An asparagine on a helix near the C-terminus marked the binding site on this target, a DUF4145 domain-containing protein from Marinobacter flavimaris. Around it lay other polar residues and a patch of valine, leucine and methionine. The binder was a nanobody, numbered here sequentially along its chain. Every structure and binding verdict below came from computation, and none was checked by experiment.

Target sequence: MFMQNKDEPNRTLIRALLSGDELSMVVRSHIKVEEQVDHFLVLHVVSYKHLEKISLTFAEKCLLAVALGMDEDLIKPLSTLGNIRNKFAHKTDSELTKSDVNNFYKAFSATGKEVLQETIATNSDRPEQLARKYNDMSIREKFALMTIYLHSNIRGLVHDEVERMNALNNEGSL

Starting nanobody: QVQLVESGGGLVQPGRSLRLSCAASGYNISKALLAWYRQAPGKQRELVASILSEDIIDYADSVKGRFTISRDNGKNTVYLQMNSLKPEDTAVYYCNVLRYEYWGQGTQVTVSS

Structure prediction before any mutation:
């Protein structure tokens, strides 16, 4: 359990990611992050129904999202997540390695790395156990944390835009 | 061509419940920002609830805890479950796809003794 996340959807996602095998975790992570990229595009593209007909790849969606105002610091971690997912798509016996999570970590901005390093992990079944910092986390815990951070950043941008659009509709002539 | 059709309104006593439906055609609502608005006579149209995903949902303060917005992507339909209805909820209710300005014709909800 990660102690910097107070959002209930993040806690549910953390449990789902850590409860399955590595293939399930990697696939679910990619799906959940792509859903947030899709939400971002829905809100920032004038005609999403026409965009949907183009059938963009995940990489193309991420580049378009940055072109439309998503933080460019997210491109490298998004690309790295996509690469890890592609590794699992090619080989049924793929494993999530220390190199994979180190590459994922290196892709984050300095601010992102600071947040990851300050996060505390505890065993939810034994909360009295010593809290672990990033370097003491397992490979699976490191991957899940980086996924949650990436997911939460994009979800935050999506949520802010929904609030902005709702405020405009209440004040505008509809 | 996009069409939105609201249904499920009616006359009910205070404290009762209604479920409004908005069936969409010509547009896939699964990734859309969907909303319910209402307009009482002589008042401005106001946001009641909006949904982008199951974890990105907003409600007006006056309806929090009583109303629930949801969607069924298989039926291309958005719902508004309205519990513990009050006379102040009396209005025409409209569904909307935000940013694209598609509106339905509305459905009347009247809460009266």
């Amino acid at each position: 359990m990660f102690m910097q996340n107070k959002d209930e959807p993040n806690r549910t996602l953390i449990r789902a990611l850590l409860s399955g095998d590595e293939l399930s975790m990697v696939v679910r992570s990619h799906i959940k992050v792509e859903e947030q990229v899709d939400h971002f595009l829905v809100l920032h593209v004038v005609s999403y129904k026409h965009l949907e007909k183009i059938s963009l790849t995940f990489a193309e969606k991420c580049l378009l999202a940055v072109a439309l105002g998503m933080d460019e610091d997210l491109i490298k971690p998004l690309s790295t997540l996509g690469n890890i997912r592609n590794k699992f798509a090619h080989k049924t016996d793929s494993e999530l390695t220390k190199s994979d999570v180190n590459n994922f970590y290196k892709a984050f901005s300095a601010t992102g790395k600071e947040v990851l390093q300050e996060t505390i992990a505890t065993n939810s079944d034994r909360p009295e156990q010593l809290a672990r910092k990033y370097n003491d986390m397992s490979i699976r815990e490191k991957f899940a944390l980086m996924t949650i951070y990436l997911h939460s950043n994009i979800r935050g941008l999506v949520h802010d835009e929904v609030e902005r659009m709702n405020a405009l509709n209440n004040e505008g002539s509809l | 061509q996009v069409q939105l059709v609201e249904s499920g309104g009616g006359l009910v006593q205070p404290g009762r419940s209604l479920r409004l439906s908005c069936a969409a055609s010509g547009y896939n609502i699964s990734k859309a920002l969907l909303a319910w608005y209402r307009q009482a006579p002589g008042k401005q149209r106001e946001l009641v609830a909006s949904i982008l995903s199951e974890d990105i949902i907003d409600y007006a303060d006056s309806v929090k805890g009583r109303f629930t917005i949801s969607r069924d992507n298989g039926k291309n339909t958005v719902y508004l479950q309205m519990n513990s209805l009050k006379p102040e909820d009396t209005a025409v209710y409209y569904c909307n796809v935000l940013r694209y300005e598609y509106w339905g014709q509305g459905t009347q909800v009247t809460v009266s003794s």

In the starting model, nanobody S50 hydrogen-bonded to that asparagine, target N166. Nanobody L33 lay against target L43, V162 and M165, and nanobody L52 against target H39 and L43. Each candidate was built from and compared with the baseline, the best design up to that point. All substitutions were in the nanobody.

## Candidate 1: R99M

R99M, in CDR3, made predicted binding much weaker. The arginine had hydrogen-bonded to the backbone of target L43 and rested against M165; with methionine, the complex could not be modelled reliably. Methionine offers a long hydrophobic side chain but no hydrogen-bond donor on it, which suggested that the polar tip mattered.

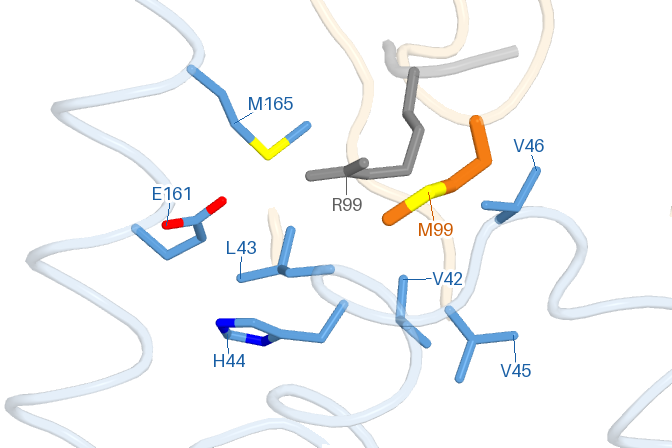
R99M overlaid on the baseline pose near target L43 and M165, with the old side chain gray, the new one orange and target residues blue. Each close-up shows one of several predicted models, with close polar atoms joined by dashes; some don't hold up in repeat predictions, and the text doesn't count them.

## Candidate 2: A32L+L98H

With A32L+L98H, predicted binding was stronger. In CDR3, leucine 98 had simply touched target N169, whereas histidine hydrogen-bonded to it and lay against M165. In CDR1, alanine 32 had made no consistent contact, and leucine just reached target V42. Nanobody Y37, I56 and W103 also gained contacts. A polar ring plausibly suited the border between methionine and asparagine, though neither substitution was tested alone. Both entered the baseline.

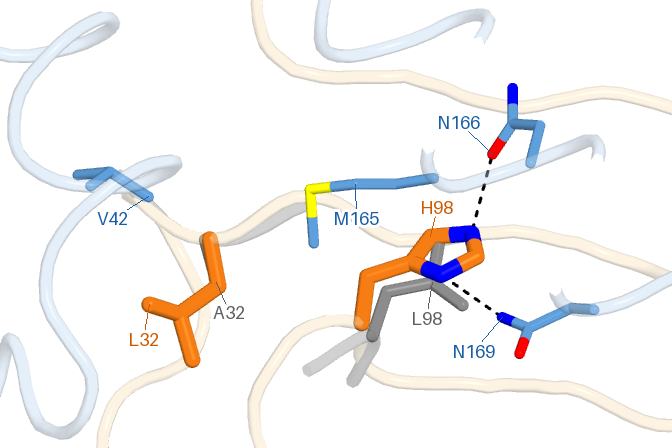
A32L+L98H with target V42, M165, N166 and N169.

## Candidate 3: I56L+D58I

The CDR2 pair I56L+D58I was predicted to be helpful. Aspartate 58 had hydrogen-bonded to target H159 but sat near the like-charged E163; isoleucine instead nestled against H159 and V162. Residue 56 shifted from target H39 and V158 to V158, H159 and V162. Relief of repulsion and better hydrophobic coverage may together have outweighed the lost hydrogen bond. The pair was carried forward.

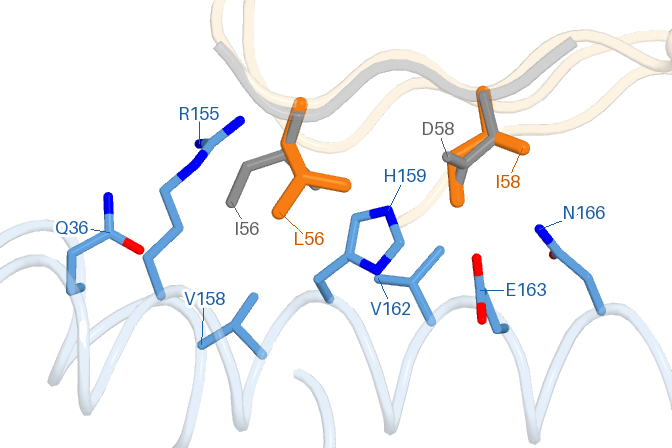
I56L+D58I with target V158, H159, V162 and E163.

## Candidate 4: Y100P

Y100P made the nanobody more likely to bind, by the model. This CDR3 tyrosine had originally hydrogen-bonded to the backbone of target V46 and Y48, but in the current baseline it only grazed S47. Proline made similarly faint contact with V46, so the contacts did not explain the gain. Its ring may have steadied the loop. P100 joined the baseline.

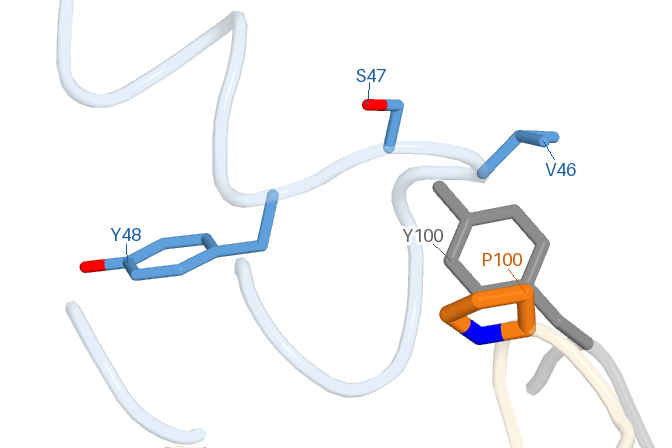
Y100P beside target V46, S47 and Y48.

## Candidate 5: S53Q+P100A

Predicted binding weakened with S53Q+P100A. Glutamine in CDR2 met target H39 more fully than serine had, and alanine 100 traded a light touch on V46 for contact with L174. Nanobody Y37 gained hydrogen bonds, but H98 lost its hold on target M165 and N169 and bonded to the V46 backbone. That rearrangement fitted a structural role for proline, without excluding an effect of Q53. The baseline stood.

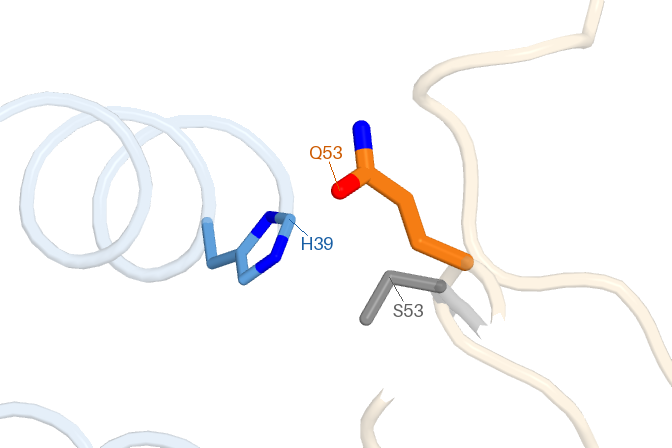
S53Q beside target H39.

## Candidate 6: S50A+L52S

S50A+L52S, both in CDR2, was predicted to be very harmful, and no dependable complex emerged. Alanine removed the hydroxyl that had bonded to target N166, while serine removed the hydrophobic bulk that had covered H39 and L43. Either loss could have been responsible.

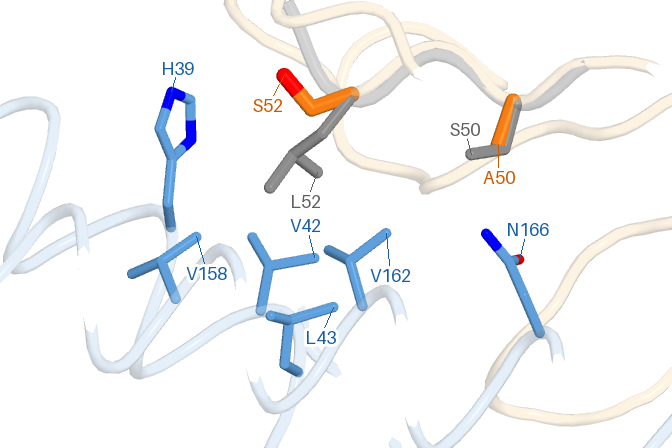
S50A+L52S overlaid on the baseline pose near target H39, L43 and N166.

## Candidate 7: A35D

After A35D, at the end of CDR1, the nanobody was far less likely to bind, by the model. Alanine had brushed target N166, and aspartate brushed both N166 and N169. Nanobody R99 and P100 found new contacts, but H98 lost its hydrogen bond to target N169, and W103 lost contact with the same residue. A carboxylate with no compensating charge was probably costly in this sheltered spot.

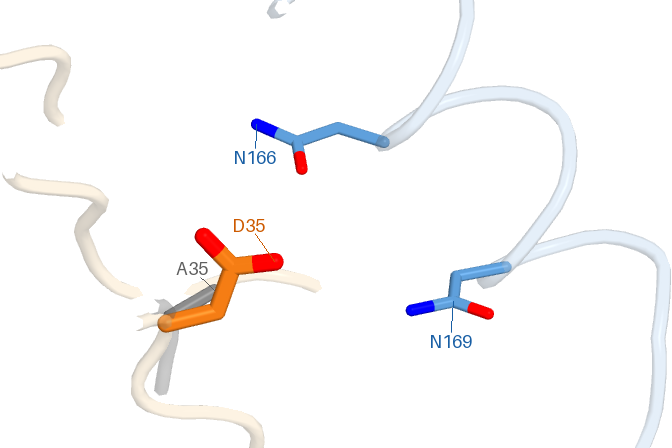
A35D beside target N166 and N169.

## Candidate 8: L52S+L56Y

L52S+L56Y greatly weakened predicted binding and left the nanobody's placement uncertain. The leucines had covered neighboring patches, L52 on target H39 and L43, and L56 on V158, H159 and V162. Serine may have left a gap, or tyrosine may have crowded the helix. L52S had again come with a partner, so its own cost remained unknown.

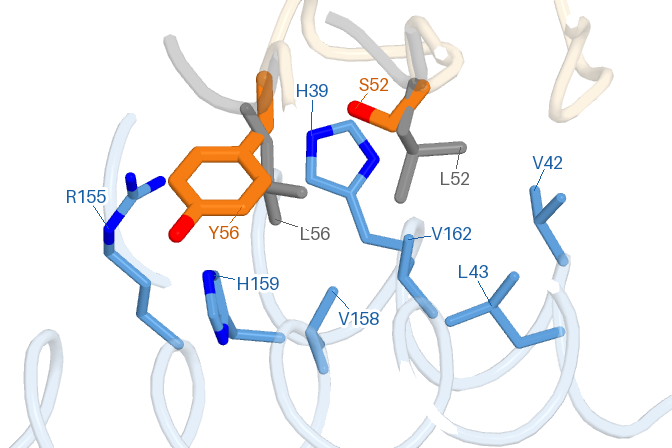
L52S+L56Y overlaid on the baseline pose near target H39, L43, V158, H159 and V162.

## Candidate 9: S50Y

S50Y was predicted to do substantial harm. Tyrosine gave up serine's hydrogen bond to target N166, lay against V162 and N166, and bonded to N169. Although nanobody K31 and Y37 made new polar contacts, framework residues Y37, R45 and L47 lost backbone hydrogen bonds involving target N166, N169 and N170, respectively. The large ring seemed to have pushed the framework out of position.

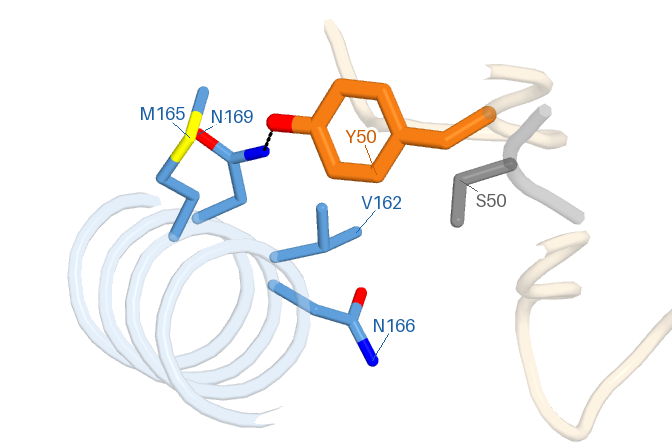
S50Y with target V162, M165, N166 and N169.

## Candidate 10: S50T

With S50T, predicted binding was much weaker. Threonine retained a hydroxyl, yet it only skimmed target V162 and N166 and did not reproduce the hydrogen bond. Together with the tyrosine result, this suggested a tight space in which even an extra methyl group spoiled the geometry.

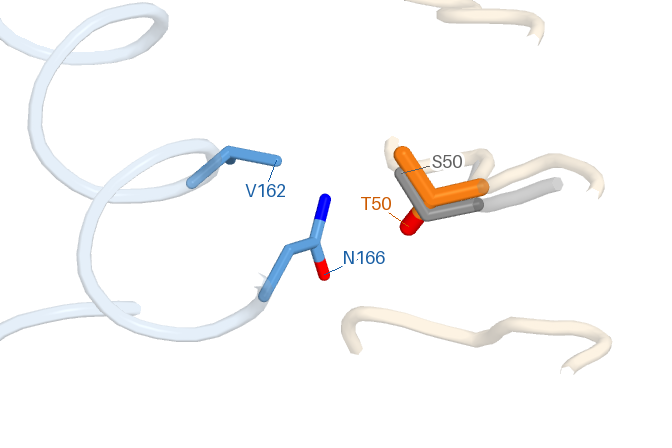
S50T beside target V162 and N166.

## Candidate 11: L33M+E101T

L33M+E101T left the nanobody less likely to bind, by the model. In CDR1, methionine kept leucine's contacts with target L43 and V162 but lost M165. In CDR3, threonine lost glutamate's slight contact with target N169. Nanobody R99 gained a salt bridge to target E161, which evidently did not compensate. Poorer hydrophobic fit was one possible cause, but the substitutions were not separated.

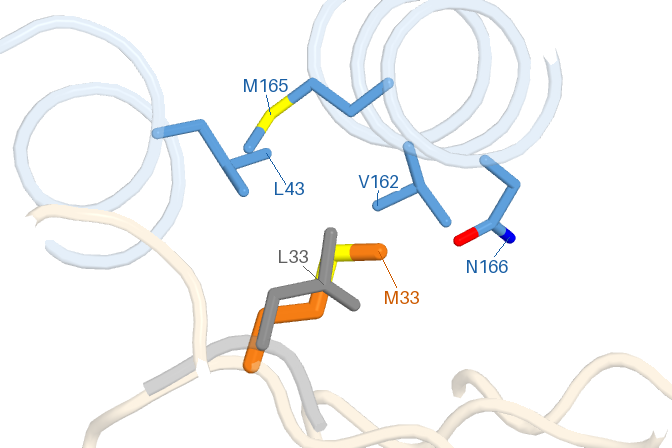
L33M with target L43, V162 and M165.

## Candidate 12: K31Y+A35N

The CDR1 pair K31Y+A35N sharply weakened predicted binding. Tyrosine preserved lysine's contact with target Y48 and still touched E52, but could not form the salt bridge to it. Asparagine 35, like alanine, hardly reached target N166. Nanobody Y37 gained a hydrogen bond to N166, while nanobody D55 ended up near the like-charged target E35. The lost salt bridge or, as with A35D, a larger polar group at 35 could have explained the decline.

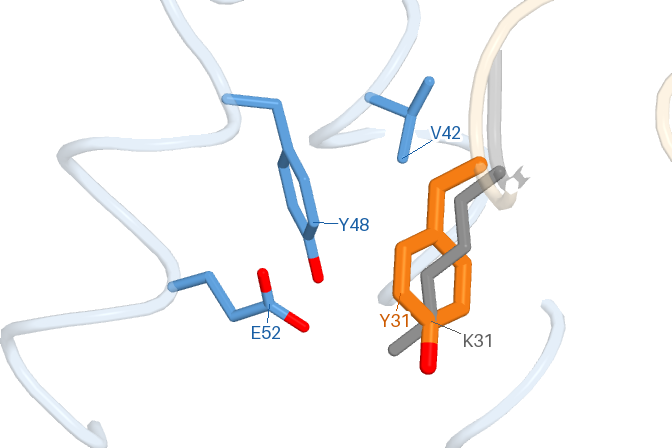
K31Y with target V42, Y48 and E52.

## Candidate 13: L56W+I58L

L56W+I58L was predicted to be strongly harmful. Tryptophan kept target V158 and H159 but exchanged V162 for R155. Leucine 58 made only glancing contacts with V162, E163 and N166, where isoleucine had sat firmly on H159 and V162. Nanobody L33 also lost target M165, and L52 lost target L43. The pair appeared to have loosened the whole hydrophobic cluster.

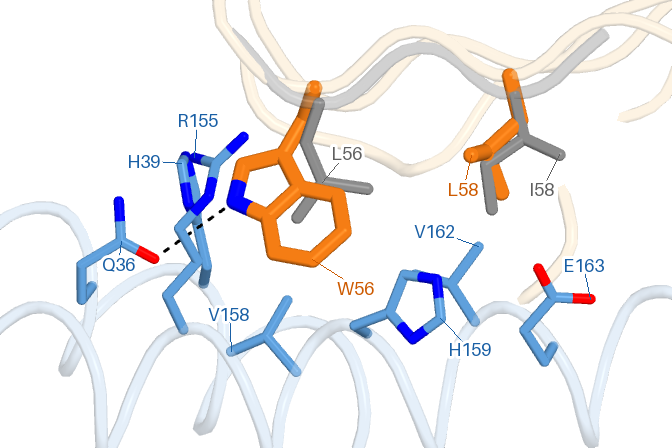
L56W+I58L with target R155, V158, H159, V162 and E163.

## Candidate 14: L56R+R99K

By the model, L56R+R99K made binding far less likely, and no trustworthy complex was obtained. Arginine 56 introduced a charge where leucine had covered target V158, H159 and V162. Lysine 99 kept its charge but may have lacked the reach or shape to bond to the target L43 backbone and lie along V45 and V46, as arginine had. Either could have been at fault.

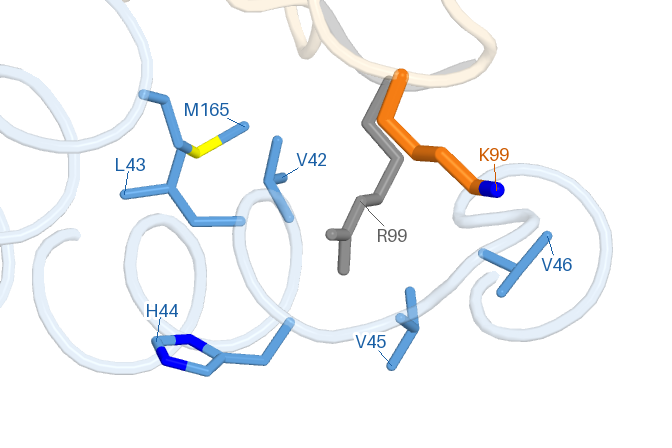
R99K overlaid on the baseline pose near target L43, V45 and V46.

## Candidate 15: Y27M+I58F

Y27M+I58F was predicted to be harmless, with binding about unchanged. Methionine in CDR1 gave up tyrosine's contact with target K49. Phenylalanine 58 kept H159 and V162 and added E163, while nanobody L56 moved from target V158, H159 and V162 to H39 and R155. The surface apparently accommodated another hydrophobic arrangement, but with no clear gain, the baseline was retained.

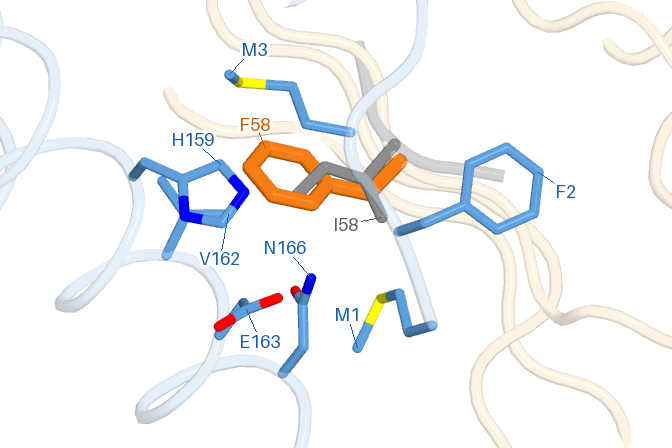
I58F with target H159, V162 and E163.

## Candidate 16: L52R+N96V

Predicted binding was far weaker with L52R+N96V, and the model found no convincing arrangement of the two proteins. Arginine placed a charge where leucine had rested on target H39 and L43. Valine replaced a CDR3 asparagine that had only lightly touched target N169. The charge seemed the likelier problem, although it was never tested alone.

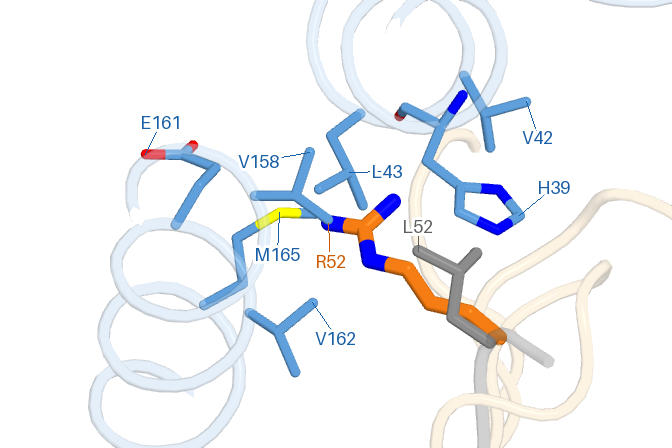
L52R overlaid on the baseline pose near target H39, V42 and L43.

## What the target favored

The best design was candidate 4, carrying A32L+I56L+D58I+L98H+Y100P. Its interface was modelled with confidence, and its predicted binding was much stronger than that of the starting nanobody.

Final nanobody: QVQLVESGGGLVQPGRSLRLSCAASGYNISKLLLAWYRQAPGKQRELVASILSEDLIIYADSVKGRFTISRDNGKNTVYLQMNSLKPEDTAVYYCNVHRPEYWGQGTQVTVSS

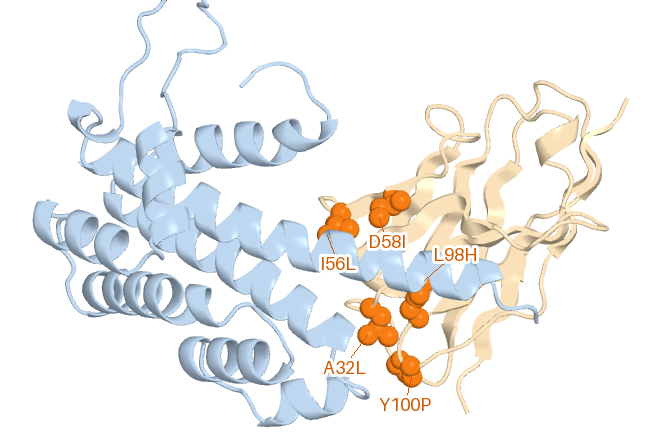
The final complex, with the target pale blue, the nanobody pale orange and side chains that differ from the start as orange spheres.

The predictions favored medium-sized hydrophobic side chains over the target's L43, V158, V162 and M165 patch: leucines at nanobody positions 33, 52 and 56, and isoleucine at 58, where phenylalanine also appeared tolerable. Charges in this cluster, and large aromatics at 56, accompanied poorer predicted binding, though always alongside another difference.

Around target N166 and N169, the model preferred precisely placed hydrogen bonds from nanobody S50 and H98, supported by framework Y37, R45, L47 and W103. It also favored arginine at 99 reaching the target L43 backbone, proline at 100 and, less certainly, lysine at 31 opposite target E52. The clearest things to avoid, each predicted to be very harmful on its own, were enlarging S50, putting an acid in place of A35, and replacing R99 with methionine.